The site on this ubiquitin-like domain-containing protein from an Acidobacteriota bacterium posed a mixed chemical problem. A nanobody had to satisfy the backbone hydrogen-bonding groups of a strand, cover the greasy side chains between that strand and a helix, and accommodate nearby arginines. All binding outcomes and structures described here are computational predictions, and none was measured.

Target sequence: MSVTAIADHGFEVSDVTGQKVLSVSNVPDDVTVSDLVQGLVGRMRLPSNDAAGRPMSYHARLDREGRHLQGTERVRESLQPGDRLVLQPNVDAGSSRRSDGQV

Starting nanobody: EVQLVESGGGLVQPGGSLRLSCTASGMLSNVKSMGWYRQAPGNQRELAATIKSSGSTNYADSVKGRFTISRDKNTVYLQMNSLKPEDTAVYYCHLAKPLDLGGDMHYWGQGTQVTVSS

Predicted structure:
């Protein structure tokens, strides 16, 4: 990160298209990946419902490690300065629910 | 979302002056600070000047006494006097806001080129 490392205590977060990008720093020690994702979806104006009107949830992909982060991970423990996260919608997890489970 | 629009860069001789401006628009509640960072060829982007919502200012040692940051509502200015070739860089407007969960969000302008040469 040669030319953009001035926020070396922070990280970038983007949507899947790369069109919405936010730089974030100084996240408190007790914040989990789940907390971070929930707090950023609204700020980045990411869709809150899928095309069928059902609520959407998101997860974060960490570029440096090439992996999806678990929601229970602590941000300070899993991220390093200069990291990039991509917020990706969870696919198929909620769309395959059986209708007989609803009232 | 915040947008930052910069202007005022250009070519100037050593000893000259320039005034940069940056206007912020969009979601501007709770802005913590605005400021200017600069990036010379081959270097990392570094702080030049910041101004907090309190009016408190901070300057890099390399520009103290020559640069003055000021703010009028949602527009921040950088008055650059006694310019030196070492001040040649792209200057980026910067804005910081708090996140509700804690921490800070950072927004950047497109950058404006300042070139100081004889």
């Amino acid at each position: 990160m040669s030319v953009t490392a001035i926020a070396d205590h922070g990280f970038e977060v983007s949507d899947v298209t790369g069109q919405k990008v936010l730089s974030v720093s100084n996240v408190p020690d007790d914040v989990t990946v789940s907390d971070l994702v929930q707090g950023l979806v609204g700020r980045m104006r990411l869709p809150s419902n899928d095309a069928a009107g059902r609520p959407m949830s998101y997860h974060a992909r960490l570029d440096r490690e090439g992996r999806h982060l678990q929601g229970t991970e602590r941000v300070r423990e899993s991220l390093q300065p200069g990291d990039r996260l991509v917020l990706q919608p969870n696919v198929d997890a909620g769309s395959s629910r059986r209708s007989d489970g609803q009232v | 979302e915040v947008q930052l629009v910069e202007s005022g860069g250009g070519l100037v001789q050593p000893g000259g002056s320039l005034r940069l401006s940056c206007t912020a628009s969009g979601m501007l509640s709770n802005v913590k600070s605005m400021g200017w960072y600069r990036q010379a060829p081959g270097n990392q982007r570094e702080l030049a000047a910041t101004i907090k919502s309190s009016g408190s200012t901070n300057y890099a040692d390399s520009v103290k006494g020559r640069f003055t940051i000021s703010r009028d509502k949602n527009t921040v200015y950088l008055q650059m006097n006694s310019l030196k070739p070492e001040d040649t860089a792209v200057y980026y407007c910067h804005l910081a806001k708090p996140l509700d969960l804690g921490g800070d969000m950072h927004y950047w302008g497109q950058g404006t080129q300042v070139t100081v040469s004889s």

Residues are numbered sequentially along each chain, not by an antibody scheme. The starting design, which was the first working design, bound mainly through CDR3 in the model. Its D104 and H106 paired backbone to backbone with the target's strand at S25 and S23, while its M105 and Y107 lay against target L22. Binder L99 and L101 covered target L40, V31 and L36. Binder D100 formed a salt bridge with target R43, which also had the like-charged binder K97 close by. Framework residues Y37, R45 and W108 rested on target I6.

The first candidate combined M27Y in CDR1 with D104H and M105E in CDR3. It ranked far lower and was dropped. Binder M27 had only grazed target R43 and R45, but D104 had hydrogen-bonded to target S25 and N26, and M105 had covered L22 and R43. The model found no reliable pose. A carboxylate beside the target's leucine may have been costly, though the three changes could not be separated.

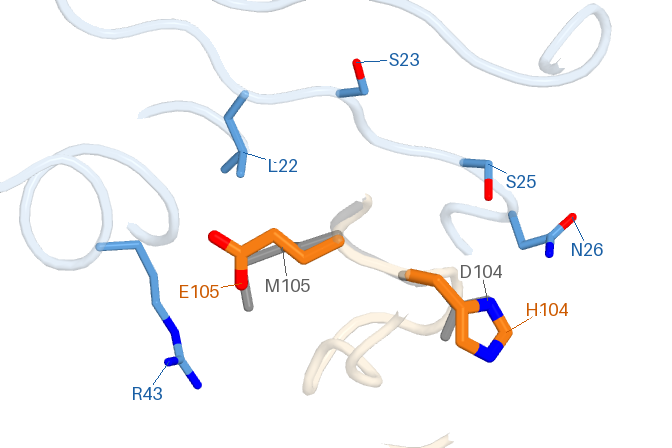
M105E and D104H laid onto the earlier pose near target L22, S25, N26 and R43, with old side chains in gray, new ones in orange and target residues in blue. Only one of the repeated predictions is pictured each time, with dashes for its possible hydrogen bonds; the discussion ignores those that don't recur across predictions.

D104Y alone left the predicted interaction about as strong as before, and the working design kept its aspartate. The tyrosine preserved the backbone bond to target S25 and leaned on N26 instead of hydrogen-bonding to it. This suggested that the main chain mattered more here than the side chain.

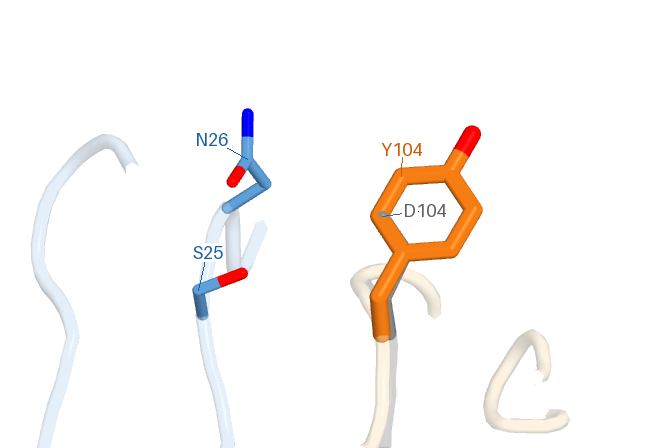
D104Y beside target S25 and N26.

With V31I in CDR1, plus G103I and D104S, the next candidate was a much poorer predicted binder and was set aside. Binder V31 had made no lasting contact, and G103 had only brushed the target from S25 to P28. The variant had no trustworthy placement. One possibility was that isoleucine, which branches next to the backbone, strained the loop just ahead of the strand pairing.

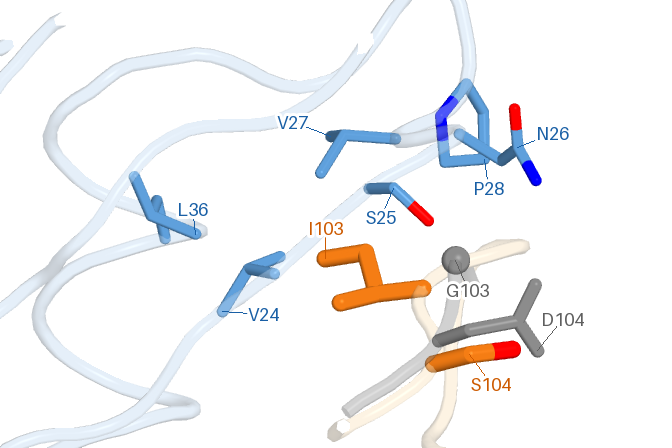
G103I and D104S superimposed on the earlier pose, near target V24 to P28 and L36.

P98H, L101F and G103N together were far inferior by the score, so none was kept. Binder P98 had scarcely reached target R43, whereas L101 had sat against target V31 and L36. No dependable complex emerged. Replacing both a proline and a glycine could have reshaped CDR3, and the rigid phenyl ring might have fitted the leucine's place badly.

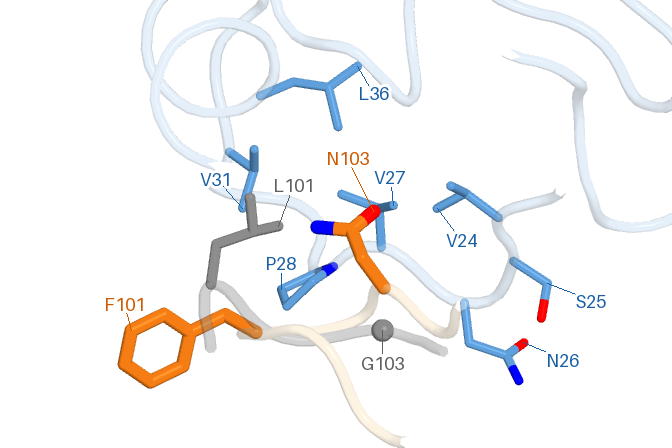
L101F and G103N on the earlier pose, with target V24 to P28, V31 and L36.

Next came G102T, G103E and M105L, which ranked far below the working design and were discarded. The two glycines had skimmed the target loop around N26 to P28, and M105 had touched target L22 and R43. The model could not settle on a pose. Glycine allows backbone angles that other residues resist, so losing two in a row may have hindered the turn.

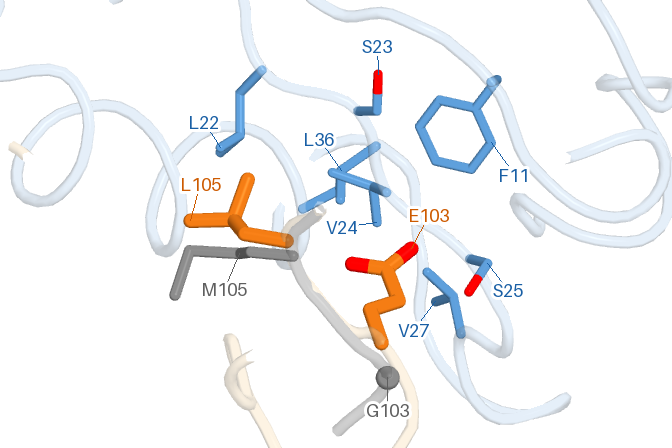
G103E and M105L overlaid on the earlier pose, near target L22 to S25, V27 and L36.

The single substitution L101W made the modelled interaction much weaker and was not adopted. Where leucine had nestled against target V31 and L36, tryptophan left the nanobody without a convincing pose. Both residues are hydrophobic, so the likely problem was shape, with the broad indole too bulky for this spot.

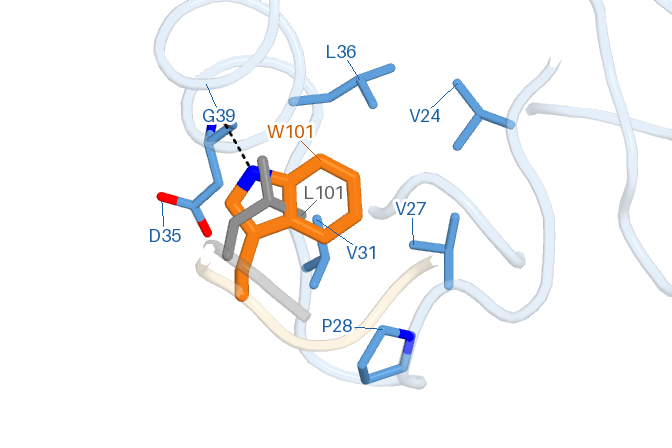
L101W near target V27, P28, V31, D35 and L36.

A candidate carrying G103Y, D104H and M105K was a far poorer predicted binder and went no further. It altered the glycine by the target loop, the residue paired with target S25 and the methionine on target L22 and R43, and its placement was uncertain. Lysine would have brought a positive charge toward that arginine, a plausible but unisolated cause.

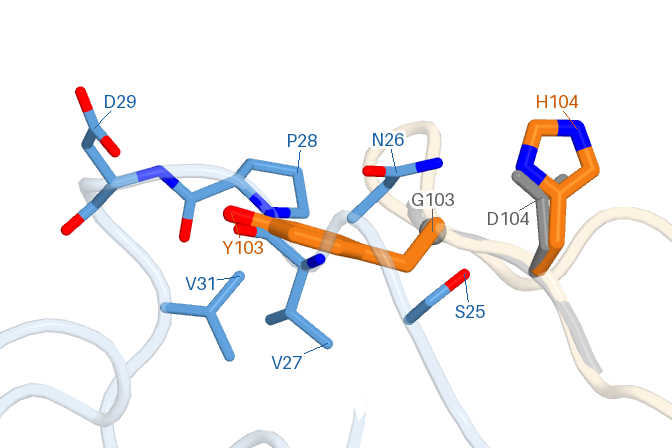
D104H and G103Y placed on the earlier pose, beside target S25 to D29 and V31.

L99F, G102T and D104N in combination also ranked much lower, leaving the working design unchanged. Before the change, L99 had contacted target L40, G102 had lain lightly against the target loop, and D104 had bonded to S25 and N26. With no credible pose afterward, the contacts could not show which substitution was responsible.

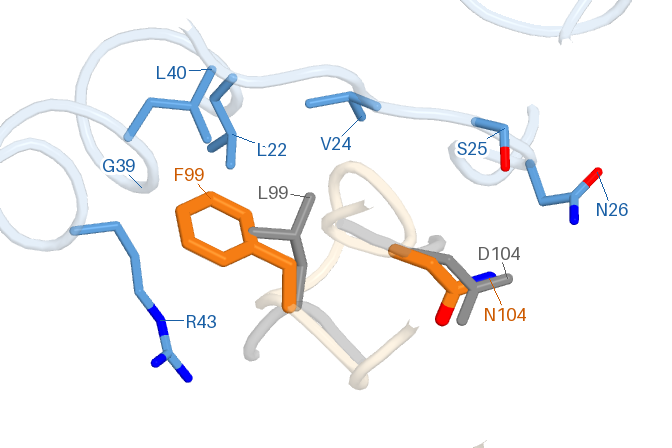
D104N and L99F mapped onto the earlier pose, with target V24, S25, N26, L40 and R43.

The set P98A, G102T and G103E proved far inferior by the score and was rejected. All three original residues had made only glancing contact, the proline with target R43 and the glycines with the target loop, yet the variant lacked a reliable pose. They may have served to shape CDR3, although every candidate with G102T had carried other changes too.

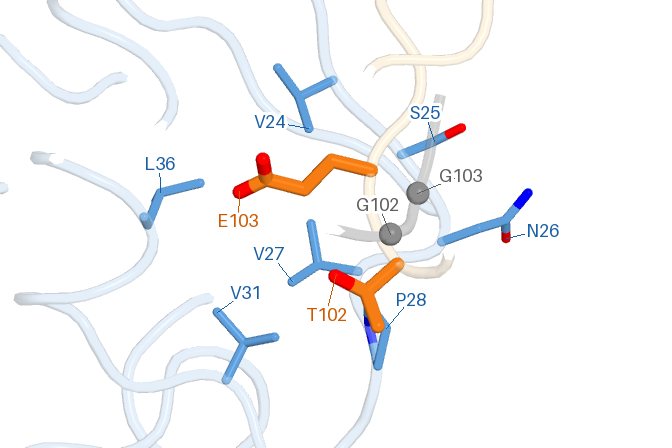
G103E and G102T on the earlier pose, near target V24 to P28, V31 and L36.

With L99F on its own, the modelled interaction got stronger, and this candidate became the working design. Leucine had reached only target L40, but phenylalanine contacted V24, L36, G39 and L40. The ring apparently bridged strand and helix, using the room left by the target's glycine. Binder L101 shifted from target L36 to D35, D104 lost its bond to N26, and framework Y37 moved from target I6 to pack against and hydrogen-bond with H9. The earlier loss with L99F therefore seemed to depend on its companions, G102T and D104N.

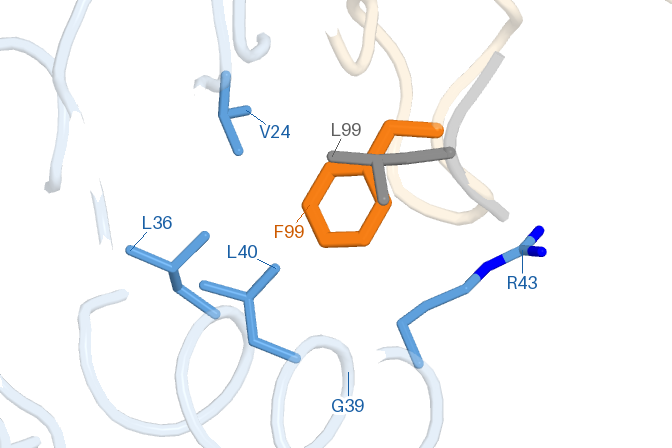
L99F among target V24, L36, G39, L40 and R43.

P98F, F99L and D104N then gave a much poorer predicted binder, and the working design stood. The reversion removed the ring from target V24, L36, G39 and L40, and the model lost confidence in the pose. Since leucine had supported a pose in the starting design, the other changes probably contributed, perhaps through loss of the proline's constraint on the loop.

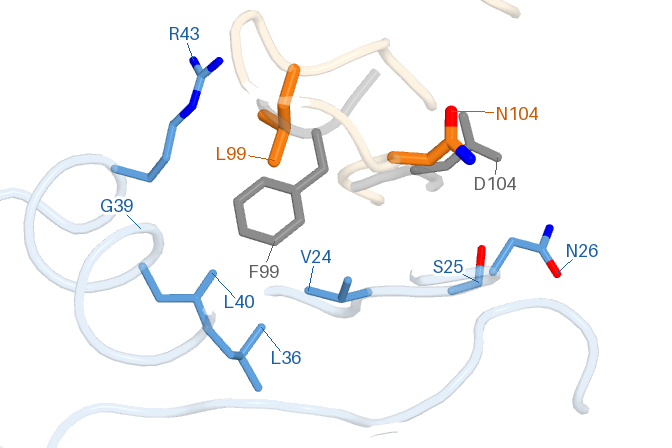
F99L and D104N laid over the earlier pose, with target V24, S25, N26, L36, L40 and R43.

S54G in CDR2, joined by F99L and G103E, ranked far lower and was not carried forward. Position 54 had no persistent contact in either form. The nanobody took a different pose, with L99 on target L22 and away from the helix. Its E103 touched target V24, hydrogen-bonded to the backbone of S25 and N26, and formed a salt bridge with R43. These polar contacts apparently did not make up for the original hydrophobic fit.

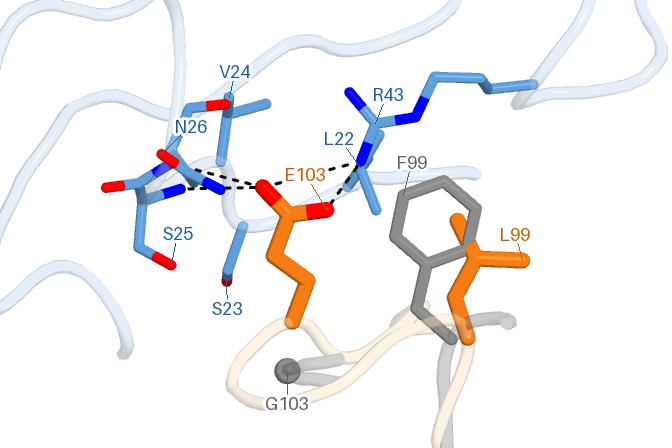
G103E and F99L near target L22 to N26 and R43, with the old binder laid onto the new pose.

The CDR3 substitutions A96N, L101M and M105L were superior by the score, and all three entered the working design. Position 96 had no steady target contact before or after, and L105 lay on target R43 as the methionine had. M101 kept target V31 and D35 and added L36, while binder D104 regained its bond to N26. An unbranched, flexible chain may have followed this surface better than leucine, but no substitution could be credited alone.

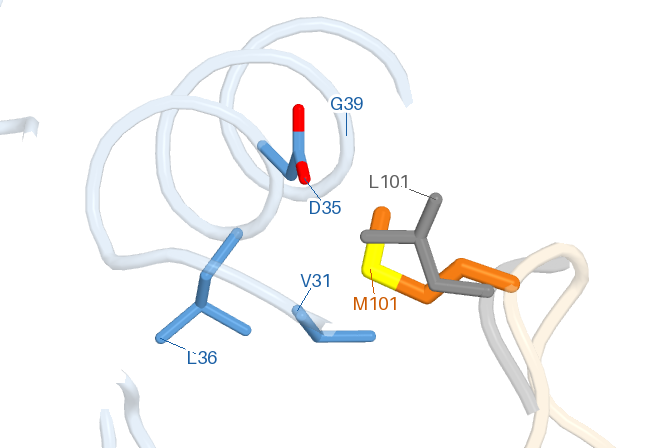
L101M against target V31, D35, L36 and G39.

Y107L produced a poorer predicted binder, so the tyrosine stayed. Both side chains contacted target L22. In the variant, binder L105 also reached L22, while M101 lost target L36. The contacts did not clearly explain the decline, though the flat ring may have covered the target's leucine more fully.

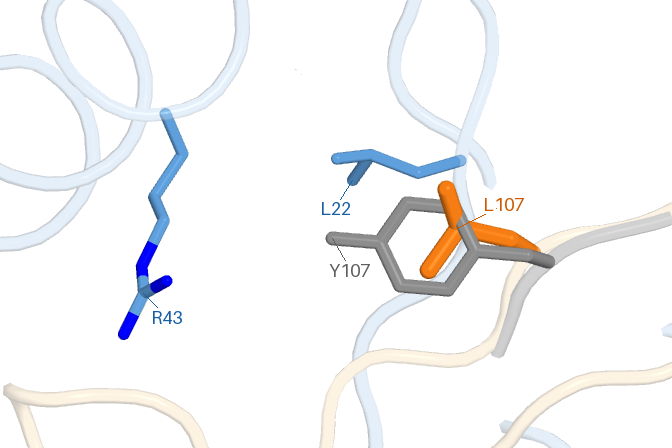
Y107L with target L22 and R43.

Under F99N the modelled interaction became much weaker, and phenylalanine was retained. Asparagine gave up the contacts with target V24, L36, G39 and L40 in exchange for a hydrogen bond to R43, and binder M101 slipped off L36. An exposed hydrogen bond competes with water, and it probably could not repay the loss of buried nonpolar surface.

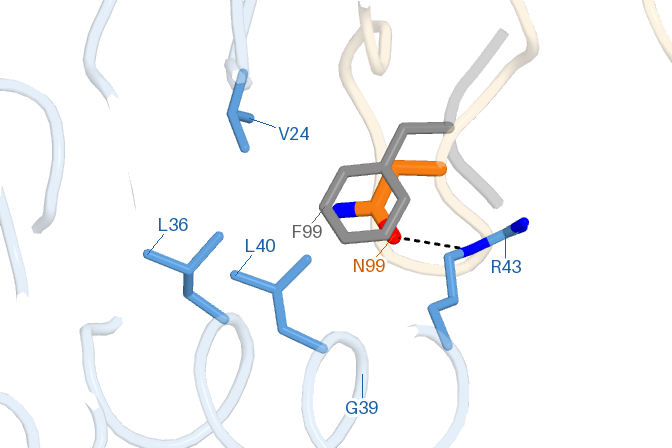
F99N near target V24, L36, G39, L40 and R43.

The candidate with D100M, G103M and D104E ranked higher and became the working design. M100 surrendered the salt bridge to target R43 and only grazed D35 and G39. E104 kept the backbone bond to S25 but not the bond to N26. M103 spread across target V24, V27, P28, V31 and L36, where glycine had hardly made contact. Binder F99 left V24 and L36 and gained R43, M101 left D35, L105 reached L22, and the G102 backbone bonded to N26. Filling the hydrophobic hollow with M103 was the likeliest source of the gain, although it was not tested alone.

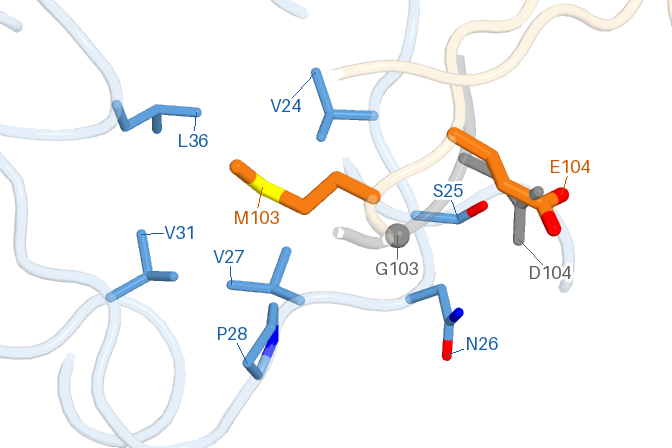
G103M and D104E with target V24 to P28, V31 and L36.

That candidate was the best overall, ranking far above the start with a confidently predicted interface. It carried A96N, L99F, D100M, L101M, G103M, D104E and M105L.

Final sequence: EVQLVESGGGLVQPGGSLRLSCTASGMLSNVKSMGWYRQAPGNQRELAATIKSSGSTNYADSVKGRFTISRDKNTVYLQMNSLKPEDTAVYYCHLNKPFMMGMELHYWGQGTQVTVSS

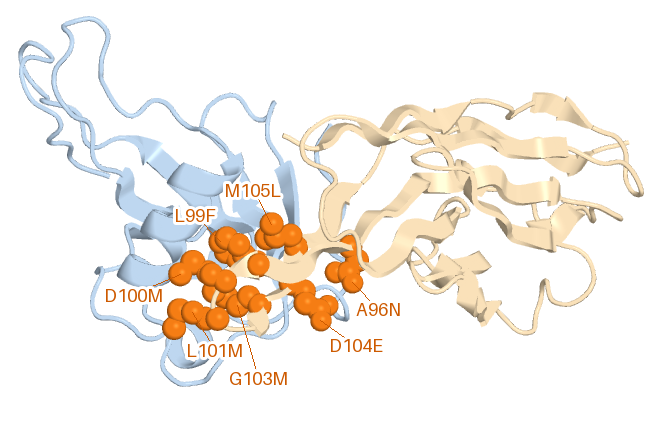
The final complex, with the target in pale blue, the binder in pale orange and side chains that differ from the start as orange spheres.

For this target, the predictions favored a CDR3 that paired with the strand and filled the nonpolar surface beside it. Binder positions 104 and 106 supplied backbone bonds to target S25 and S23, and position 104 accepted aspartate, tyrosine or glutamate. The clearest single preferences were for phenylalanine at 99, against the target helix at G39 and L40, and tyrosine at 107, over target L22. With less certainty, the model favored flexible methionines at 101 and 103, near target V31, and leucine at 105, between target L22 and R43. Binder Y37, H94, H106 and W108 completed the interface around target H9. The salt bridge to R43 was dispensable.

The predictions argued against tryptophan at 101, asparagine at 99 and leucine at 107. Replacing P98 or G102, or placing a charge at 105, appeared only in much lower-ranked candidates, as did isoleucine, asparagine, glutamate or tyrosine at 103. Those changes always came with others, so they were weaker warnings.